The binder covered a patch of helices, strands and loops on an ATP-binding cassette domain-containing protein from Bacteroidales, where aromatic and aliphatic side chains lay among charged ones.

Target sequence: MPVIDYRNVDIEIDSKVILEDVTFSLDEGEFAYIIGTVGSGKSTLLKTIYGEVEVKDGTACVFDEYYMSKIKDKALQKLRKRLGIVFQDFQLLTDRTVNDNLDFVLRCTGWKDREQRRARIKEVLELVGLPQKGYKRPHELSGGEQQRIVIARAILNKPELLLADEPTGNLDHETGDYIMSLLHSICQKEKMAVLMITHNEQWLKAYPGTVYKCAKQKLEKFLTAGSESENAGMEKVNVEEPIVESEE

Starting binder, a nanobody: EVQLQASGGGLVQAGGSLRLSCAASGRTFSRYSMAWFRQAPGKEREFVTAIMSWLLMTSYTDSVKGRFTISRDNAKNTVYLEMNSLKPEDTAVYYCATLKSLFARVGYGASDYDYWGQGTQVTVSS

Folding the sequences together gives this model.
């Protein structure tokens, strides 16, 4: 079952076309990447999926239930409880500890039992390698540590879909690799779908998934090199060279 | 265009309570973060509290935690500030503000906010 099913979707900001005729789908437990240059519409596309940017035209369905072009506030809040998000402009709240940042998310997403919330918080802090940081305030953490807590926040409520914009961009390579391994593990084991913006070509090779490219106001599926399809001669194709020209 | 109007201020004894309202017009603000700031005489506007569109998450300055509660009623396009255990130090003009972005981070400085309402005076006597 697709968790994202966009058909002929048009996306505009202030009457300016950002992306047009977007058609793509993401299945339960699928890991997908969006690549493209800055300003090509990658982040704007993700913002339509959790309702920050309104969909102008087309059929934009999330979880086979939510149609994003005219979604109402109550439905949007229900949708958001099923999502995890990692965005540069959605950082930790600086008025409270890490534990309190995480606890708030669980309370807002239906976790009513205090002891279950505490256990889940402990679990995700261990998963991101920061089991001793719960009592810290965000300013007491390095930038890399803050980013790992933001990732913990995003997976905390066991979302069905993770939307992530450069989630490892502020991490050193070793820590970023650990986080990518963690997210792929959750994707496979818990069937959490992932749609991730990244410019890190090493992740595309080390952690294969579906690749889409934003360019020329379009989103197109992109074949990656590194497959063992030597008989097909696909080794020359890389993530920066689309093999699909505008057809139709 | 967004227009915001704060109301509900007044004179109250120390230890008392007040409820402020911030009504919005010109757009549905249920998709935006909303904040309260206050300005005492001779001081700059300072952050009090905010409520985010994302999961209705809230943030408070340390001096009001446990005493103030922000909430919103999306059907009325209104944000509320419930103020309890008021102190003379809470005396200020209270302003509501909002951001253009639906998922902007909580801005703790006045310069982070795009739209501002007229203020409402809160005076707490000893």
């Amino acid at each position: 079952m697709p968790v994202i099913d966009y058909r002929n979707v048009d996306i505009e900001i202030d009457s300016k076309v950002i992306l047009e005729d977007v058609t793509f789908s993401l299945d339960e437990g699928e890991f997908a990447y969006i690549i493209g240059t800055v300003g090509s519409g990658k982040s704007t596309l993700l913002k339509t999926i959790y309702g920050e940017v309104e969909v102008k035209d087309g059929t934009a369905c999330v979880f086979d239930e939510y149609y994003m072009s005219k979604i109402k506030d109550k439905a949007l809040q229900k949708l958001r409880k099923r999502l995890g998000i990692v965005f540069q402009d959605f950082q930790l709240l600086t008025d409270r500890t890490v534990n309190d940042n995480l606890d708030f998310v669980l309370r807002c997403t239906g976790w009513k039992d205090r002891e279950q919330r505490r256990a889940r918080i402990k679990e995700v802090l261990e998963l991101v390698g920061l089991p001793q940081k719960g009592y810290k305030r965000p300013h007491e953490l390095s930038g890399g540590e803050q980013q790992r807590i933001v990732i913990a926040r995003a997976i905390l409520n066991k979302p069905e879909l993770l939307l992530a914009d450069e989630p490892t961009g502020n991490l050193d390579h070793e820590t970023g690799d650990y986080i990518m391994s963690l997210l792929h593990s959750i994707c496979q084991k818990e069937k959490m779908a992932v749609l991730m913006i990244t410019h890190n070509e090493q992740w595309l090779k080390a952690y294969p998934g579906t690749v889409y490219k934003c360019a020329k106001q379009k989103l197109e599926k992109f074949l990656t090199a590194g497959s063992e399809s030597e008989n097909a001669g696909m080794e020359k194709v890389n993530v920066e060279e689309p093999i699909v020209e505008s057809e139709e | 265009e967004v227009q915001l109007q704060a109301s509900g201020g007044g004179l109250v004894q120390a230890g008392g309570s007040l409820r402020l309202s911030c009504a919005a017009s010109g757009r549905t603000f249920s998709r935006y973060s909303m904040a309260w700031f206050r300005q005492a005489p001779g001081k700059e506007r300072e952050f009090v509290t905010a409520i985010m569109s994302w999961l209705l998450m809230t943030s408070y300055t340390d001096s009001v935690k446990g005493r103030f509660t922000i909430s919103r009623d999306n059907a009325k396009n209104t944000v509320y500030l419930e103020m309890n255990s008021l102190k003379p130090e809470d005396t200020a003009v209270y302003y509501c503000a909002t951001l253009k972005s639906l998922f902007a981070r909580v801005g703790y400085g006045a310069s982070d906010y795009d739209y501002w309402g007229q203020g409402t005076q809160v005076t707490v006597s000893s």

Residues are numbered sequentially along each chain, not by an antibody scheme. All structures were computed, and effects on binding were judged from those models, not measured. Each mutant was compared with the parent sequence, the best design up to that point.

## Mutant 1: positions 55 and 59

With L to R at position 55 and S to A at position 59, the mutant was classed as strongly affinity-reducing in prediction. Both edits lay in CDR2. Binder L55 had packed against target R80, K81, C108 and T109, and binder S59 had hydrogen-bonded to target D95. No reliable complex emerged. Arginine may have been repelled by the basic residues, while alanine lacked the bonding hydroxyl.

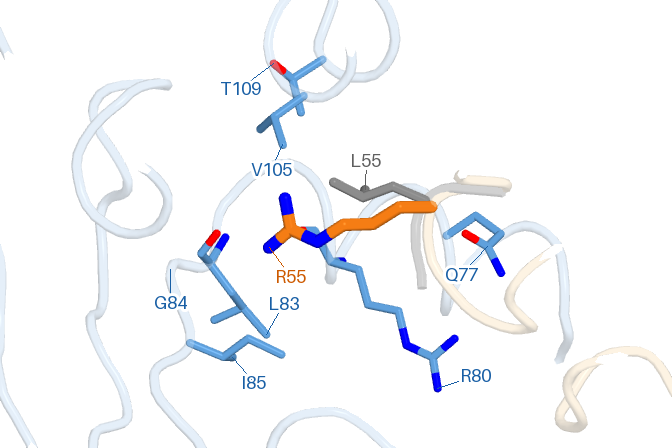
L to R at position 55, overlaid on the parent pose near target R80, V105 and T109, with the old side chain gray, the new orange and target residues blue. Only one of the repeated predictions is pictured each time, with dashes for its possible hydrogen bonds; the description keeps to bonds found in a majority of the models.

## Mutant 2: positions 31 and 58

R to L at position 31 with T to E at position 58 came out far behind the parent sequence in predicted binding. Binder R31, in CDR1, had only grazed target G51 and I71, and T58 had bonded to target R96 through its backbone. Glutamate could in principle keep that bond, so the old contacts did not explain why the mutant found no dependable pose.

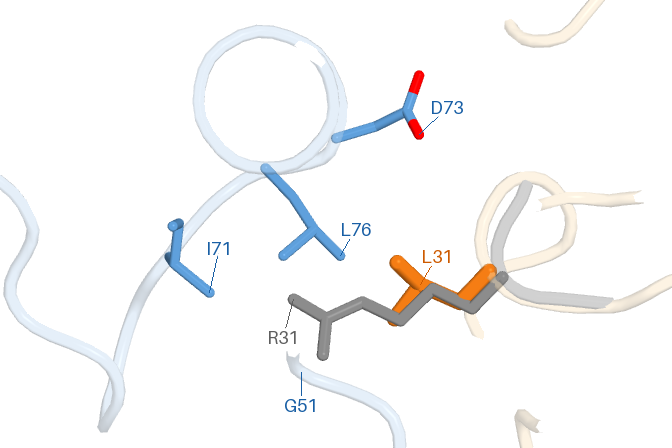
R to L at position 31, with target G51, I71 and D73.

## Mutant 3: positions 53 and 55

The form with S to T at position 53 and L to G at position 55 was predicted to grip the target much less tightly. Binder S53 had made backbone hydrogen bonds to target Q77 and R80, and a side-chain bond to R80. The mutant could not be placed with confidence. Threonine's extra methyl may have crowded this spot, and glycine left nothing to replace the leucine's packing.

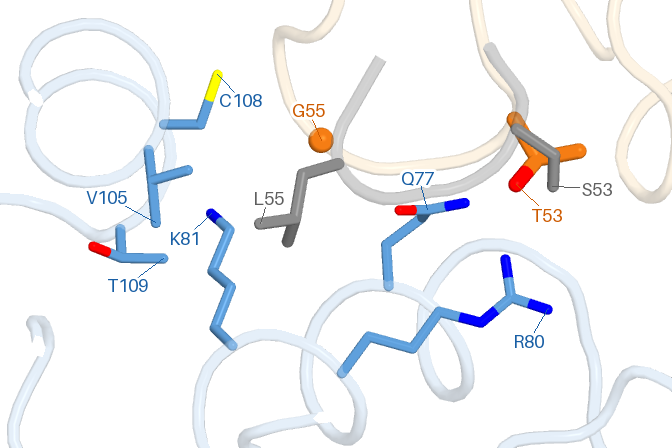
S to T at position 53 and L to G at position 55, overlaid on the parent pose near target Q77, R80 and K81.

## Mutant 4: positions 54 and 102

Introducing W to S at position 54 and L to I at position 102 sharply lowered predicted binding. Binder W54 had nestled among target Y50, R80, L83, I85 and F90, while L102 in CDR3 had rested on target E52. No credible pose remained. Trading a large ring for serine in such nonpolar surroundings seemed the likelier cause, although the edits were not separated.

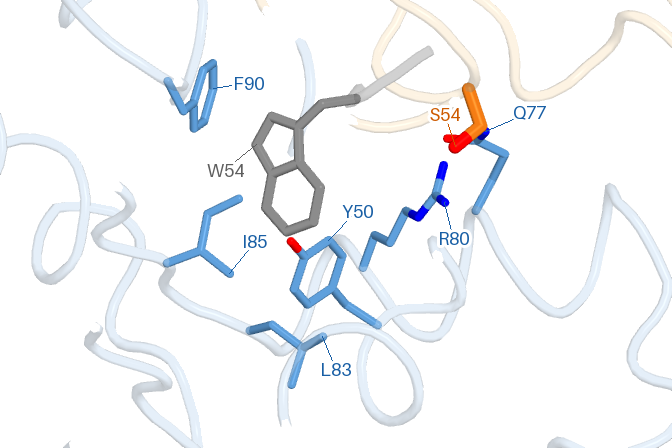
W to S at position 54, overlaid on the parent pose near target Y50, I85 and F90.

## Mutant 5: positions 55 and 105

L to Q at position 55 with R to G at position 105 was flagged for a large predicted affinity loss. Binder R105, in CDR3, had packed on target D89, and the mutant's placement was uncertain. Glutamine put a polar amide where leucine had packed, and glycine may have loosened CDR3.

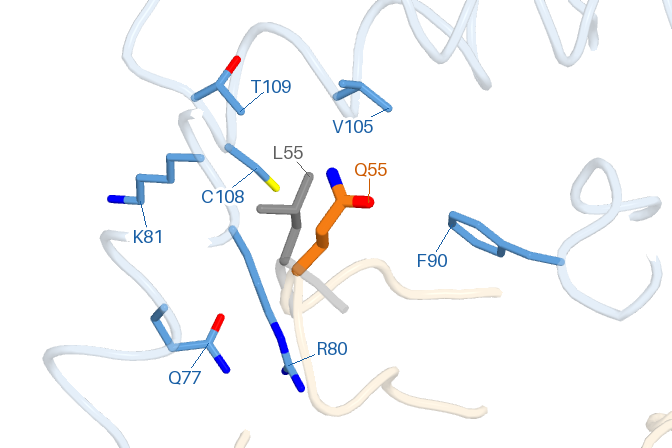
L to Q at position 55, overlaid on the parent pose near target R80, K81 and C108.

## Mutant 6: positions 55 and 59

The mutant carrying L to H at position 55 and S to D at position 59 fell into the strongly affinity-reducing class in the models. It gave no trustworthy complex. Histidine's flat, polar ring may have fitted the leucine site poorly, and aspartate would have brought negative charge toward target D95, the serine's former partner.

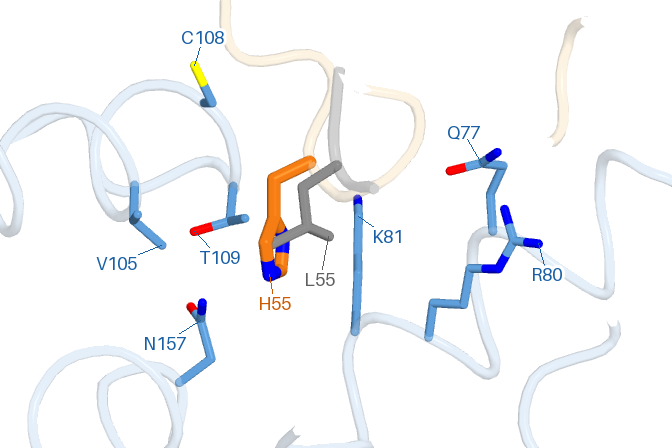
L to H at position 55, with target R80, K81, C108 and T109.

## Mutant 7: positions 55 and 57

When L to I at position 55 and M to Q at position 57 were modelled, the mutant finished far behind the parent sequence. Binder M57 had lain against target F104 and V105, a nonpolar surface less suited to glutamine. Isoleucine kept position 55 hydrophobic but moved its branch point. Either shape or polarity could therefore have accounted for the unresolved pose.

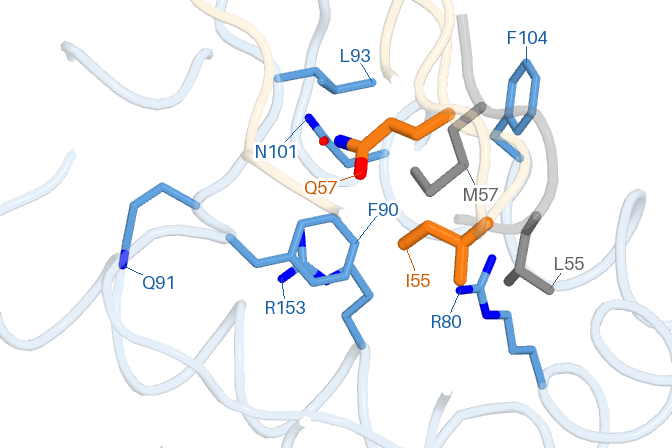
L to I at position 55 and M to Q at position 57, overlaid on the parent pose near target R80, F90 and F104.

## Mutant 8: positions 105 and 108

The form with R to K at position 105 and Y to K at position 108 was predicted to grip the target more tightly, and became the parent sequence. Binder R105 had touched target D89, and Y108 had packed on target T94 and bonded to its backbone. Neither lysine kept a steady contact. Elsewhere in CDR3, L102 gained packing on target Y50 and R80, and F103 left target E52 and gained I85. The benefit may have come from the loop resettling onto more hydrophobic surface, though neither edit could be credited alone.

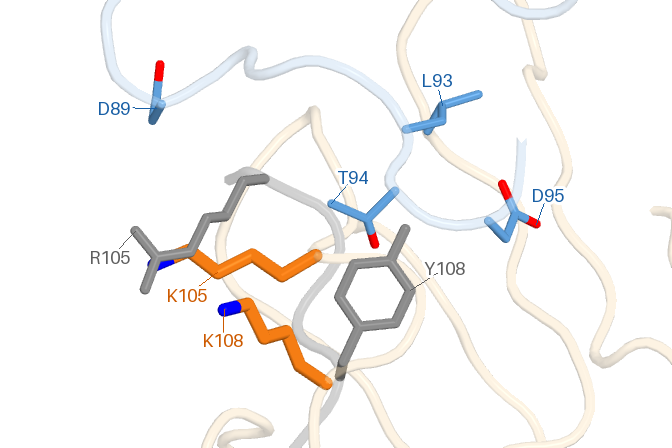
R to K at position 105 and Y to K at position 108, with target D89, T94 and D95.

## Mutant 9: positions 58 and 105

Introducing T to P at position 58 and K to R at position 105 greatly reduced computed binding. Binder K105 had made no lasting contact, whereas the T58 backbone had bonded to target R96. The mutant had no convincing pose. Proline, which lacks an amide hydrogen and constrains the backbone, was the more plausible cause, since arginine had occupied position 105 at the start.

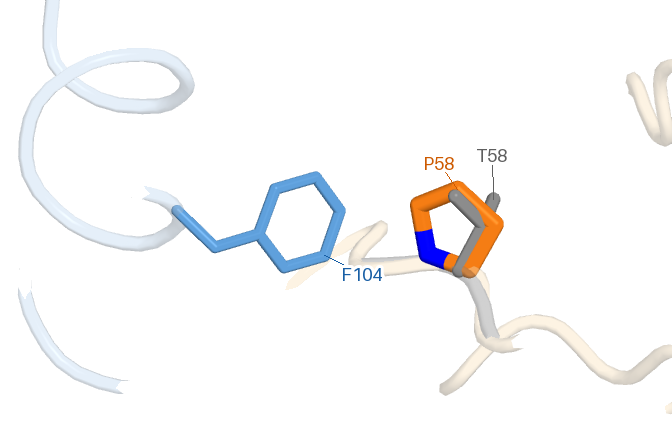
T to P at position 58, overlaid on the parent pose near target F104.

## Mutant 10: positions 53 and 54

S to E at position 53 with W to V at position 54 drew a flag for a major predicted loss of affinity. The parent's S53 bonds to target R80 and its broad W54 packing gave way to an unreliable model. Glutamate might have paired with R80 but was perhaps too long, and valine, though hydrophobic, could hardly span the surface from target Y50 to F90.

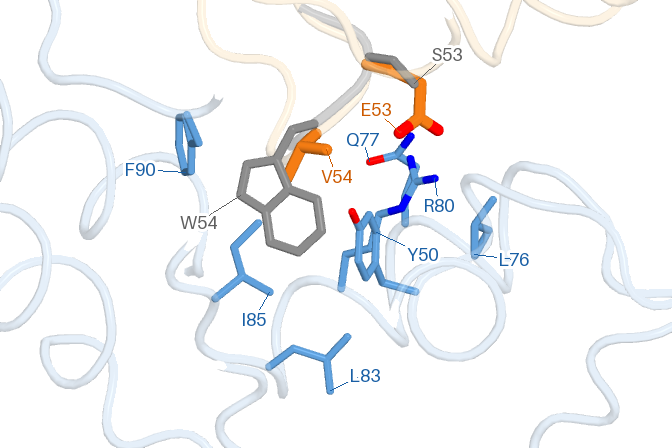
S to E at position 53 and W to V at position 54, overlaid on the parent pose near target Y50, R80 and F90.

## Mutant 11: positions 56 and 102

For L to E at position 56 with L to W at position 102, the predicted classification was strongly affinity-reducing. Binder L56 had only brushed target Q77, but L102 had fitted against target Y50, E52 and R80. No pose was well supported. Tryptophan may have overfilled that space, although the new charge in CDR2 could also have contributed.

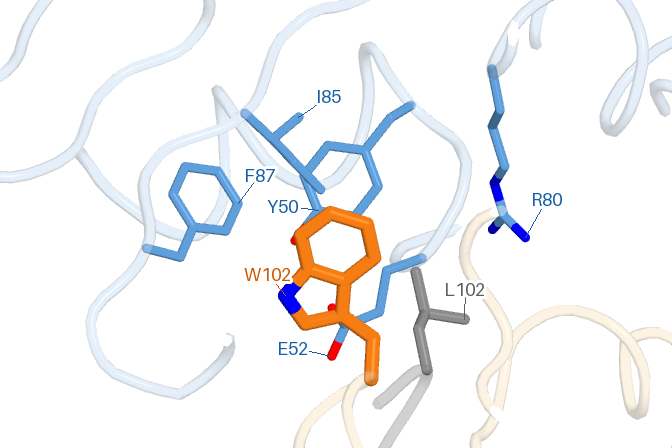
L to W at position 102, with target Y50, E52 and R80.

## Mutant 12: positions 55 and 58

L to D at position 55 with T to A at position 58 trailed the parent sequence by a wide margin in prediction. The complex was again poorly defined. Alanine could in principle keep the backbone bond to target R96. Aspartate complemented the charges of target R80 and K81, which suggested that position 55 depended more on nonpolar packing than on charge pairing.

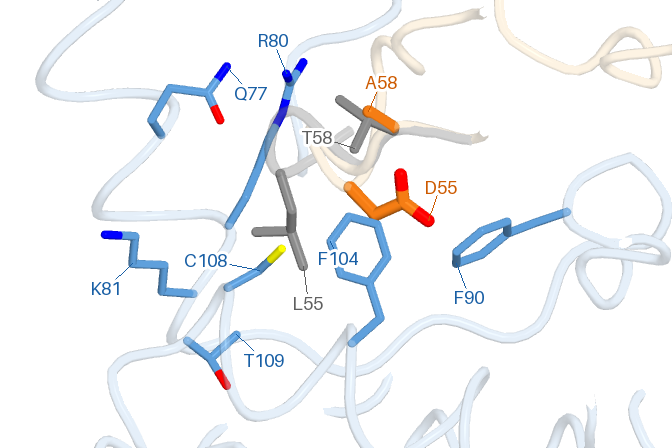
L to D at position 55 and T to A at position 58, overlaid on the parent pose near target R80, K81 and F104.

## Mutant 13: positions 57 and 114

The form with M to A at position 57 and D to A at position 114 was expected to hold the target less tightly. Binder M57 had reached target F90, F104 and V105, but alanine reached only F104. Binder R31 also lost its packing on target E52. Position 114, in CDR3, made no stable contact in either form, so the shorter side chain at 57 was the likelier explanation.

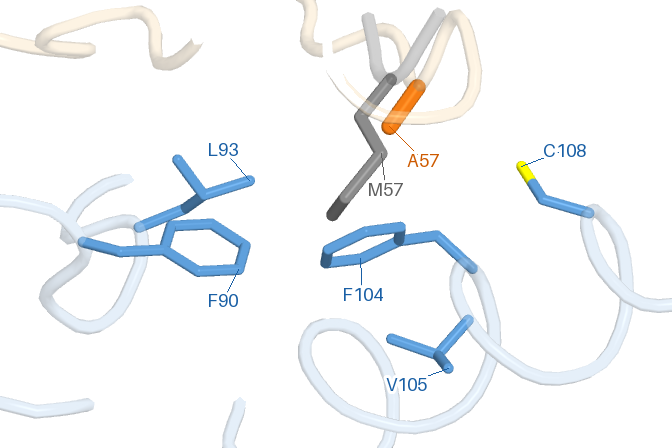
M to A at position 57, with target F90, F104 and V105.

## Mutant 14: positions 29 and 105

Introducing F to Y at position 29 and K to R at position 105 raised predicted binding, and both edits passed into the parent sequence. Position 29, in CDR1, made no steady contact before or after, while the restored R105 packed on target Q91. Binder R31 gained a salt bridge to target E54. These contacts may have outweighed the loss of binder S59's bond to target D95 and a new like-charge approach of binder K65 to target R96. Each edit's share remained unknown.

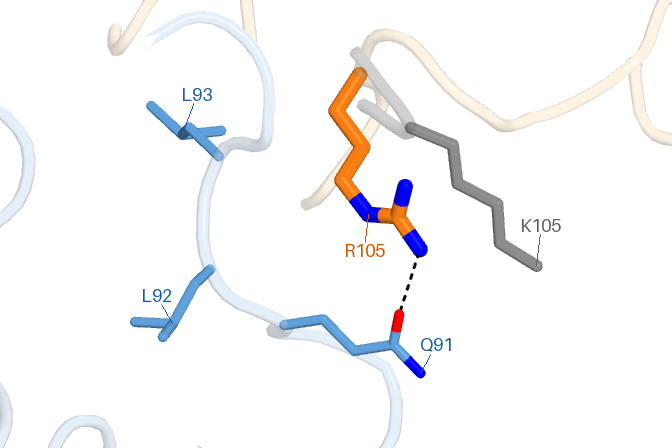
K to R at position 105, with target Q91, L92 and L93.

## Mutant 15: positions 55 and 103

L to N at position 55 with F to W at position 103 was flagged for a steep predicted drop in affinity. Binder L55 had packed on target R80, K81 and T109, and F103 on target I85, D89 and F90. The mutant lacked a settled pose. Asparagine was probably too polar for the first site, and tryptophan possibly too bulky for the second.

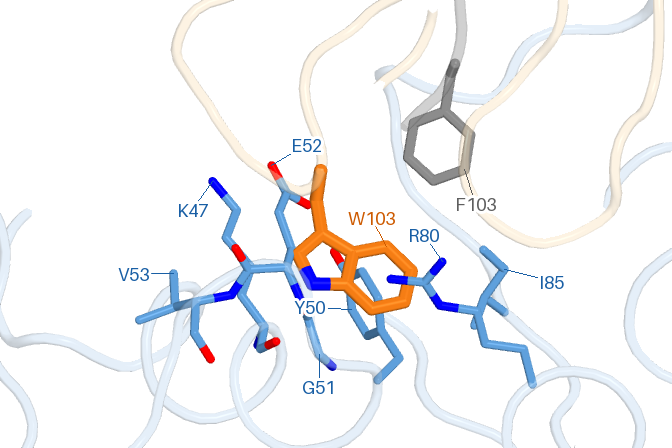
F to W at position 103, overlaid on the parent pose near target Y50, E52 and I85.

## Mutant 16: positions 59 and 103

The mutant with S to D at position 59 and F to G at position 103 was classed as strongly affinity-reducing in prediction. Binder S59 had only skimmed the target. Aspartate packed on target L93 and bonded to T94 and the D95 backbone, but sat near D95's negative charge. Glycine surrendered F103's packing and merely grazed target E52. Binder R31 shifted from target G51 and E54 to I71 and D73. The new polar contacts apparently could not offset the missing ring, the repulsion, or both.

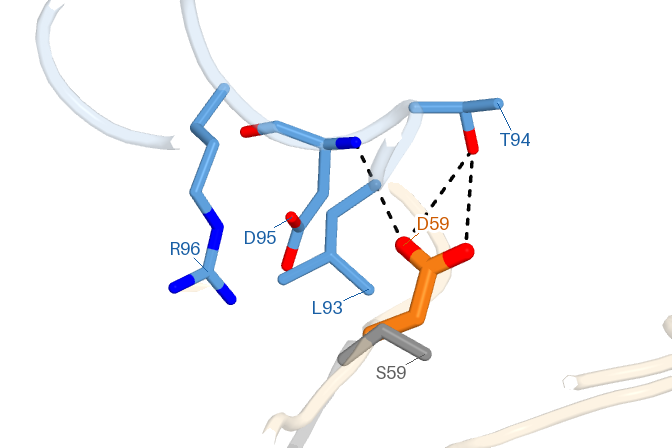
S to D at position 59, with target L93, T94, D95 and R96.

## What the predictions favored

Mutant 14 was the best design, differing from the start by F to Y at position 29 and Y to K at position 108. Its predicted binding was far better than the starting binder's, though its modelled interface was only moderately confident.

Final sequence: EVQLQASGGGLVQAGGSLRLSCAASGRTYSRYSMAWFRQAPGKEREFVTAIMSWLLMTSYTDSVKGRFTISRDNAKNTVYLEMNSLKPEDTAVYYCATLKSLFARVGKGASDYDYWGQGTQVTVSS

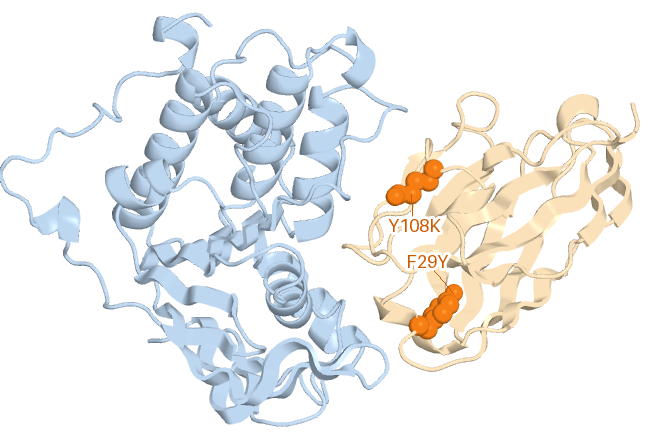
The final complex, with the target pale blue, the binder pale orange and side chains that differ from the start as orange spheres.

The predictions favored a hydrophobic core built on binder CDR2: a large aromatic at 54 against target Y50, L83, I85 and F90, leucine at 55 against R80, K81 and T109, and methionines at 52 and 57 on F90, with M57 extending to F104 and V105. CDR3 completed it with leucine at 102 and phenylalanine at 103, while R105 rested on target Q91.

Around this core, the best model kept a small serine at 53 bonded to target R80, backbone bonds from binder T58 and Y60 to target R96 and D95, and a bond from binder S30 to target D73. Salt bridges joined binder R31 to target E54 and binder D62 to target R137.

Because edits always came in pairs, single-position preferences remained inferences. The predictions argued against shrinking binder positions 54, 57 or 103, replacing L55, enlarging S53, or placing tryptophan at 102 or 103, proline at 58 or aspartate at 59.